Substitutions in a minibinder against a bacterial dihydrofolate reductase

Our target is dihydrofolate reductase from an Opitutae bacterium, the enzyme that reduces dihydrofolate to tetrahydrofolate.

The target sequence is MINLIAACDENRVIGNRGKLPWTIEEDWKYFLDATRDGILIMGRRCYKEFERFAKDREVIALSRDPKTSFSFATKAGSLTEALASCRAQERTAWVCGGSEIYREALPLADKLYLTLINASFEGDVFFPPWEDSFVREISRTKVRAGPYELTFLVLGK

The site has a helical side and a sheet side. The helical side presents E25, E26, K29, Y30, D33, A34 and R36. The sheet includes K111, Y113, F152 and V154, along with a strand running from R136 to R144.

We start from this 77-residue minibinder: SNEVIFVPANQKPEDLGPGAVEVTFLGKTYIVTSENFNAFLRVVRAEESKFSKEEKKDFAEVSRPVRFLLRALAEAQ

Predicted structure:
Amino acid sequence: MINLIAACDENRVIGNRGKLPWTIEEDWKYFLDATRDGILIMGRRCYKEFERFAKDREVIALSRDPKTSFSFATKAGSLTEALASCRAQERTAWVCGGSEIYREALPLADKLYLTLINASFEGDVFFPPWEDSFVREISRTKVRAGPYELTFLVLGK
Amino acid sequence: SNEVIFVPANQKPEDLGPGAVEVTFLGKTYIVTSENFNAFLRVVRAEESKFSKEEKKDFAEVSRPVRFLLRALAEAQ
């Protein structure tokens, strides 16, 4: 099984200058729980932000640069290679970004786990439009998380 | 209250109170709290014979995060 997991604001912002634009504990806990039994796949920039948590997880970090190494992740040269590794292990793959990796994964994934944050943040990285790729709503879970309204979508093909 | 709270299909969502989660699954919308969580599970599972194998799996992946969200909301109180 191949899943995408992301959180974006009302304008599809997912990052600003290499960092998440927000700190929302409820979404972070949701991410950790949803992905707890899977393998995380992420680009080099996403890994850099996630690295301090990666030693407690199974992570595949993507880079085509032969000189790049990752202290707490297995390296793969492409999304396709990473997905093949997860399939061979009979493990669920969780694609965690960034923007280019989400775009590449949209046609390949079985489900999208998307948190919508009812707010607007400054950002320069965006989640790709998903509505043409994921047309089936499996579930929708809405919560009040401090000043934010979060909607946790689980979508299928 | 331990009773399941249903939201009618044509009703606009209202602002959620603290400690509540609004869950939509298979076209039905529920207001779930720590008090009624087990009733929520029981109501949905009573229709499990009508679910496909995939829908049964989907509900397990919905109900677990709902429990975690309820705990997170309680800790924030």

The binder's second strand pairs with the target's strand through backbone hydrogen bonds, while its second helix lies across both sides of the site. Every structure and every effect on binding that we discuss comes from computation, and none from measurement. Each variant makes a single substitution in the best design so far, the incumbent, and is compared with it.

1. We begin with R64K, and predicted binding is weaker. In the binder's second helix, R64 forms a salt bridge with the target's D33, hydrogen bonds to that residue's backbone, and rests against R36 despite their shared charge. Lysine keeps the positive charge but holds no lasting contact with the target. Charge alone therefore seems insufficient, and arginine's longer reach and broad guanidinium group may matter.

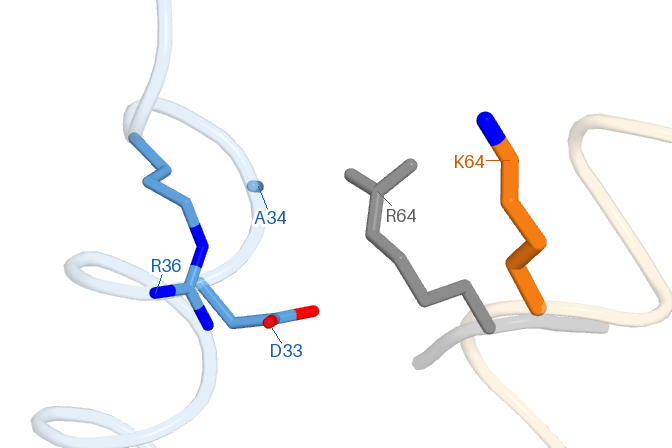
R64K near the target's D33, A34 and R36, with the old side chain in gray, the new one in orange and target residues in blue. These views use one predicted model apiece and draw its polar contacts as dashes; the text goes by what most predictions agree on, which may be fewer bonds.

2. R64Y, at the same position, is predicted to impair binding. Unlike lysine, tyrosine stays engaged, lying against the target's D33 and R36 and hydrogen bonding to both. Being neutral, however, it cannot form the salt bridge. Taken with the lysine result, this suggests that the position benefits from charge and hydrogen-bonding geometry together.

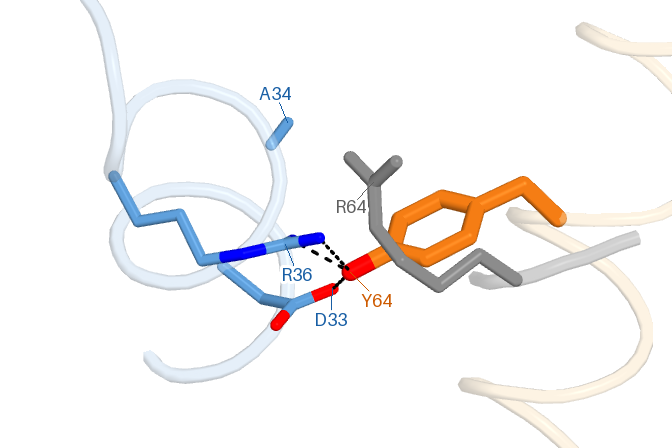
R64Y with target residues D33, A34 and R36.

3. With T24Q, in the binder's second strand, predicted binding is weaker. The backbone hydrogen bond to the target's R140 survives, and glutamine adds side-chain contact with that residue. Farther away, the binder's E54 changes salt-bridge partner from K111 to R136. The local contacts do not explain the setback, though threonine is branched at its beta carbon and generally favors a strand more than glutamine does.

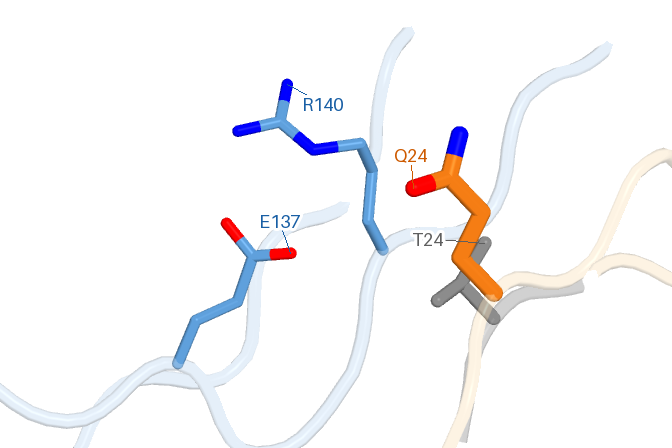
T24Q with target residues E137 and R140.

4. The substitution E54Y is predicted to impair binding. E54, in the binder's second helix, pairs with the target's K111, whereas tyrosine finds no regular partner. The binder's R64 also loses its hydrogen bond to the backbone of D33. A reasonable inference is that an acid suits this basic corner of the target better than a neutral ring.

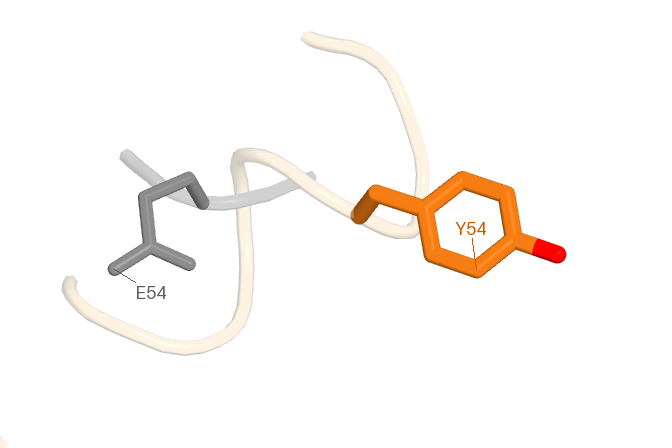
E54Y, with the old binder laid onto the new pose and no target residue close enough to be drawn.

5. R64A gives weaker predicted binding. Alanine cuts the binder's side chain back to a methyl group, and the contacts with the target's D33 and R36 disappear. Farther along the helix, L69 gains contact with the target's Y30 and L73 with V143, but these apparently do not compensate. We still have the starting design as our incumbent.

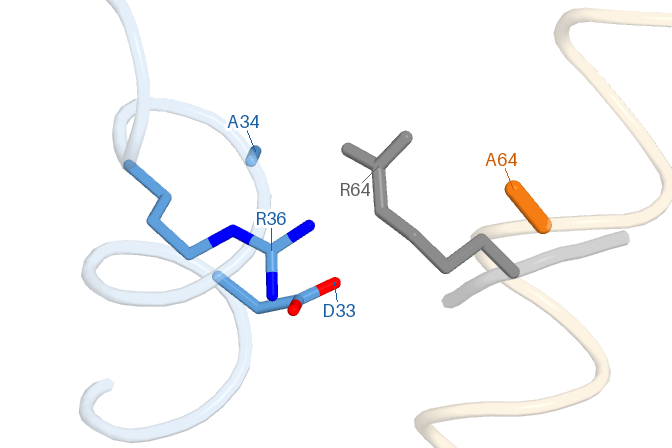
R64A with target residues D33, A34 and R36.

6. For L69N, predicted binding is much weaker. L69 extends from the binder's second helix to the target's F152. Asparagine touches both F152 and V143, but it brings a polar amide to nonpolar neighbors that cannot replace the hydrogen bonds it would make with water. That mismatch is a likely cause, and the salt bridges from the binder's E54 to K111 and R64 to D33 are lost as well.

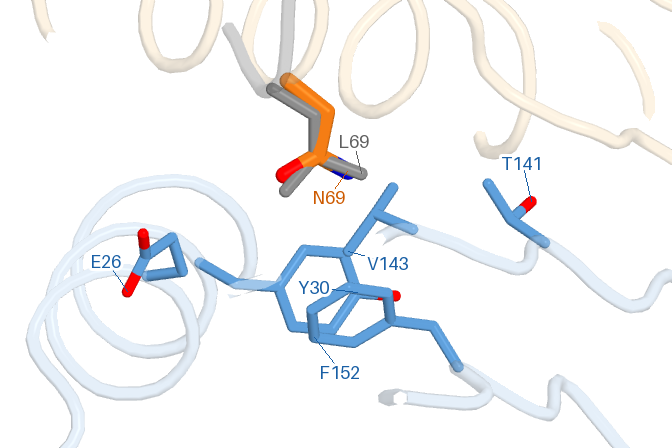
L69N with target residues E26, Y30, T141, V143 and F152.

7. Returning to the second strand, E22R is predicted to impair binding. The binder's E22 makes a backbone hydrogen bond with the target's K142 and also nestles against it. Arginine keeps the backbone bond but loses the close packing. The target's strand carries R140, K142 and R144, so replacing an acid with a base is plausibly unfavorable, even though E22 has no salt bridge to lose.

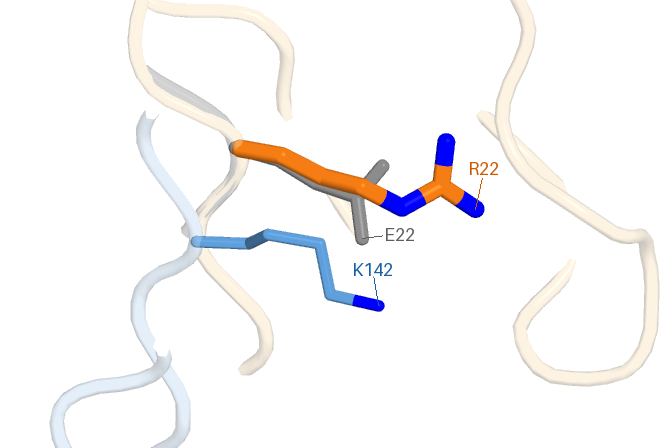
E22R with target residue K142.

8. Predicted binding is weaker with D58S. From the binder's second helix, D58 forms a salt bridge with the target's K111 and sits against I138. Neutral serine only grazes those residues. The binder's E61 picks up a salt bridge to K111 and a hydrogen bond to Y113, yet that does not seem to replace what an acid at position 58 provides.

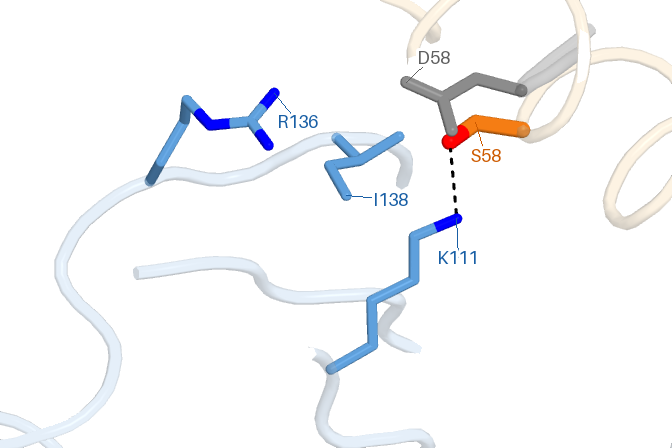
D58S with target residues K111, R136 and I138.

9. F68L is predicted to improve binding. F68, in the binder's second helix, leans on the target's D33, and leucine keeps that contact while adding K29. Elsewhere in the binder, L69 reaches V143, E61 forms a salt bridge with R36, and R64 packs against D33 while giving up its bond to that residue's backbone. The smaller side chain may let the helix settle more closely against the target. F68L is carried forward in the new incumbent.

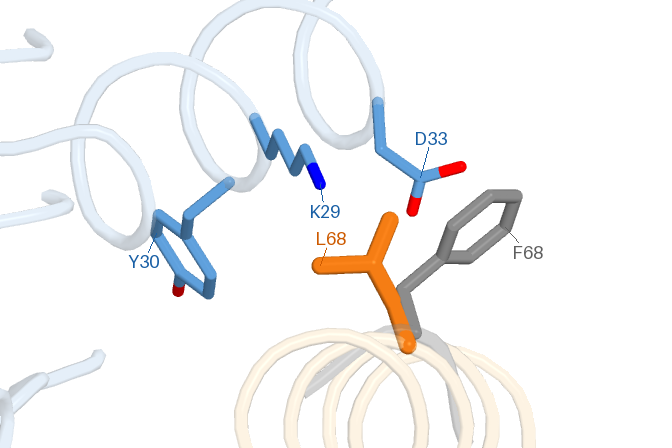
F68L with target residues K29, Y30 and D33.

10. On this background, V21Q makes predicted binding much weaker. V21, in the binder's second strand, meets the target's V143. Glutamine still touches V143, but the binder's L16 no longer does, and the contacts from E61 to R36 and R64 to D33 are lost or reduced. A longer, polar side chain may disturb the way this particular design sits, although the local contact alone does not account for so large an effect.

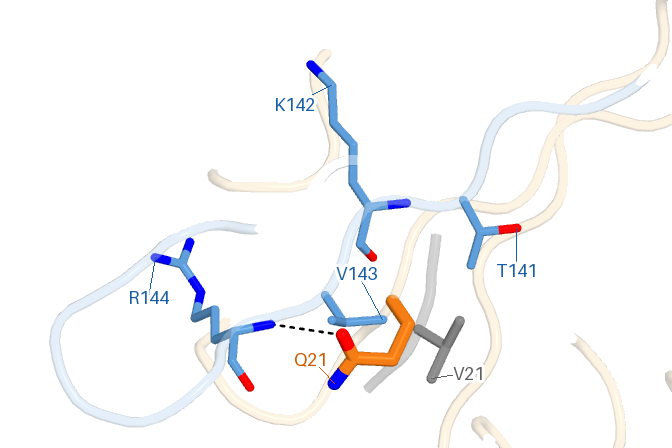
V21Q with target residues T141, K142, V143 and R144.

11. F25Y is predicted to impair binding severely. This substitution adds just a hydroxyl group in the binder's second strand, and both rings merely brush the target's I138 and S139. The salt bridge from the binder's E61 to R36 disappears, but the contacts offer little explanation. Perhaps the hydroxyl is poorly accommodated in the binder's own packing.

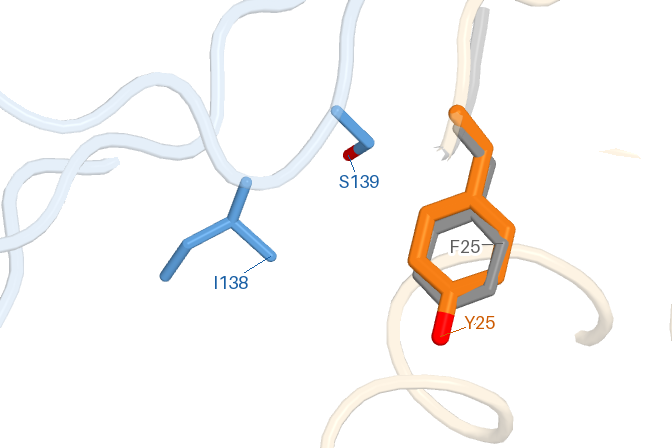
F25Y with target residues I138 and S139.

12. With R64F, predicted binding is much weaker. The binder's arginine contacts the target's D33 and R36, while phenylalanine rests on A34 instead. L68 loses its contact with K29, and D58 switches its salt bridge from K111 to R136. A ring with neither charge nor hydrogen-bonding groups seems a poor match for these charged surroundings.

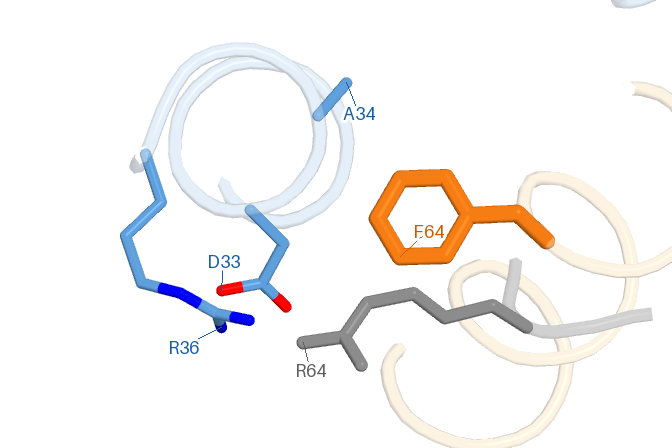
R64F with target residues D33, A34 and R36.

13. V66L, in the binder's second helix, is predicted to impair binding. Valine and leucine alike make only glancing contact with the target's T141, so the added bulk gains nothing there. Meanwhile the binder's L68 loses K29 and E61 loses R36. The effect may be indirect, with the larger side chain nudging the helix.

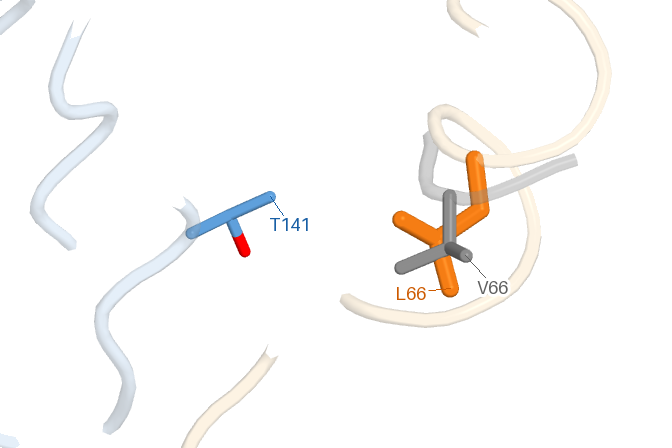
V66L with target residue T141.

14. L16T leaves predicted binding essentially unchanged. L16 lies in a binder loop and touches the target's K142 and V143. Threonine maintains neither contact, and the binder's L69 also loses touch with V143. We can infer that the loop's contacts contribute little in this design. With no gain from the substitution, the incumbent keeps L16.

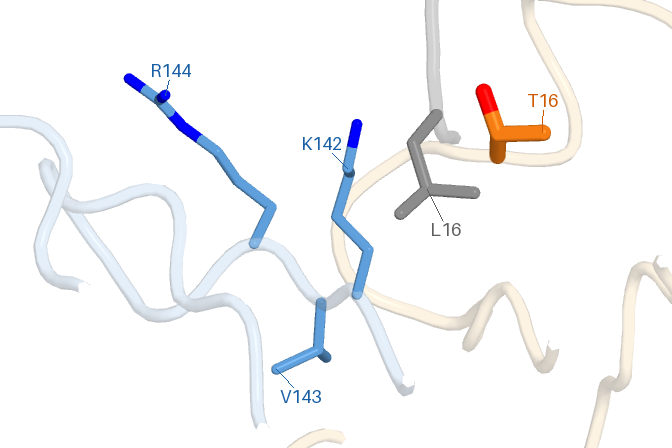
L16T with target residues K142, V143 and R144.

15. R64M gives weaker predicted binding. Methionine is long and flexible like arginine, but it is uncharged and settles against the target's A34 and Y113, leaving D33 and R36. The binder's L68 again loses K29. Evidently neither length and nonpolar contact, as here, nor charge alone, as with lysine, reproduces what arginine offers.

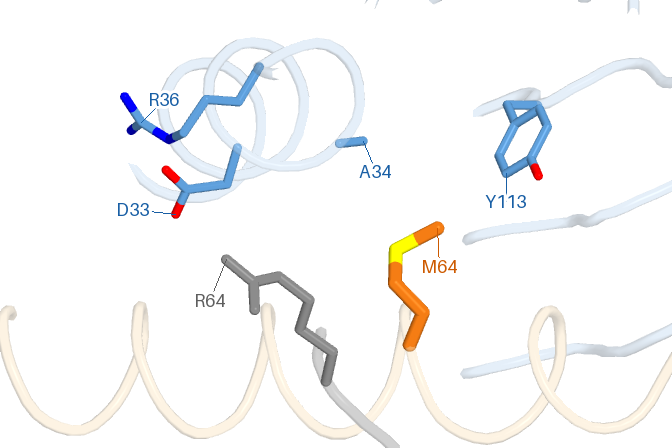
R64M with target residues D33, A34, R36 and Y113.

16. For D58R, predicted binding is much weaker. The binder's arginine still touches the target's I138, but the salt bridge to K111 is gone and a positive charge now sits close to R136. Serine removed an attraction, and arginine appears to add repulsion on top of that loss. Both results are consistent with a preference for negative charge here.

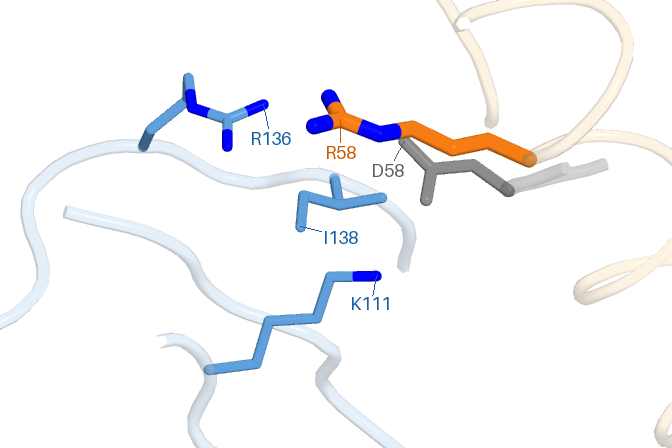
D58R with target residues K111, R136 and I138.

17. P65N is predicted to improve binding. P65, in the binder's second helix, rests against the target's Y30. Asparagine preserves that contact and adds a hydrogen bond to Y30, and it also restores the backbone NH that proline lacks, which may help the helix. Elsewhere, the binder's V21 gains T141, E54 moves against R136, D58 switches from K111 to R136, and E61 lets go of R36. The new hydrogen bond is a plausible contributor, though we cannot separate it from the removal of proline. The incumbent now carries both F68L and P65N.

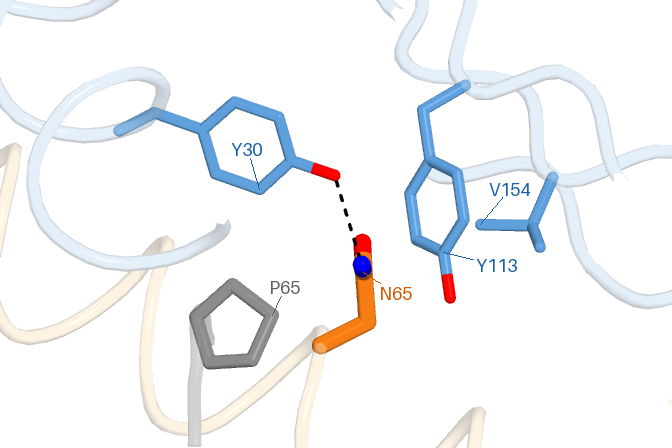
P65N with target residues Y30, Y113 and V154.

18. With V23N, predicted binding stays about the same. V23, in the binder's second strand, hardly reaches the target's R140 and T141. Asparagine hydrogen bonds to T141 and to the backbone of R140. Those bonds may only repay the cost of shedding water and of losing a good strand-forming residue. The incumbent retains valine.

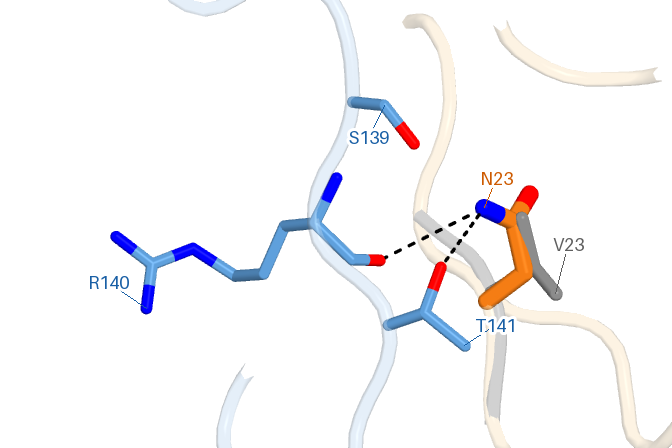
V23N with target residues S139, R140 and T141.

19. We revisit V21Q, now alongside N65, and predicted binding is about level with the incumbent's. Both valine and glutamine at this binder position contact the target's T141 and V143, and the rest of the interface holds. The same substitution was very costly with P65 present, so its effect depends on the background, perhaps because N65 steadies the pose. V21 stays.

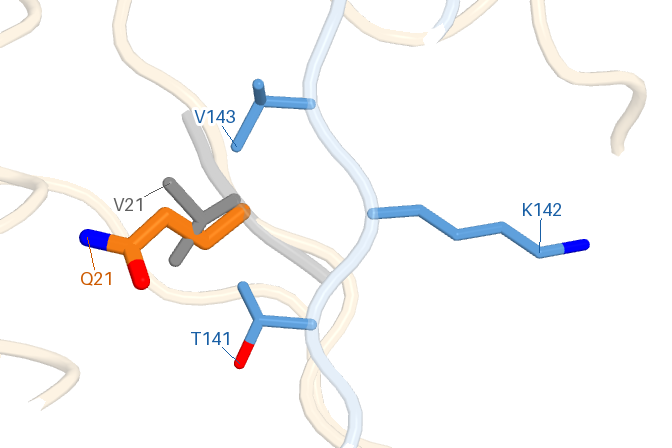
V21Q with target residues T141, K142 and V143.

The best design overall combines F68L and P65N. Its predicted binding is much stronger than that of the starting design, and its interface is modelled with confidence.

The final sequence is SNEVIFVPANQKPEDLGPGAVEVTFLGKTYIVTSENFNAFLRVVRAEESKFSKEEKKDFAEVSRNVRLLLRALAEAQ

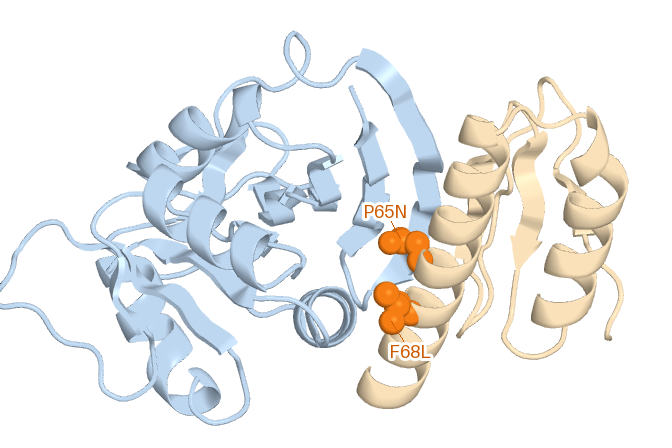
The whole final complex, with the target in pale blue, the binder in pale orange and the side chains that differ from the start as orange spheres.

So what does this target want from a binder? The predictions favor a strand paired with its own, with backbone hydrogen bonds from binder positions 22 and 24 to the target's K142 and R140. Glutamate is preferred to arginine at 22, and threonine to glutamine at 24.

Along the binder's helix, they favor acids facing the target's basic patch. In the final model, E54 and D58 pair with R136, while E61, which was not varied, pairs with K111 and hydrogen bonds to Y113. At position 64, arginine outperforms every replacement tried, although its final contact is a hydrogen bond to the backbone of A34 rather than the original salt bridge. Around the target's Y30, the preference is for a hydrogen-bonding asparagine at 65 and nonpolar leucines at 68 and 69, with L68 also meeting D33 and A34, and L69 meeting T141 and F152.

The predictions argue most strongly against a positive charge at binder position 58, a polar amide at 69, phenylalanine at 64 and tyrosine at 25, and they also disfavor leucine at 66. Positions 16 and 23 tolerate the polar residues tried, while 21 accepts glutamine only in the design with N65. Extra contacts alone do not reliably strengthen predicted binding, so each side chain has to be judged by its chemistry and its surroundings.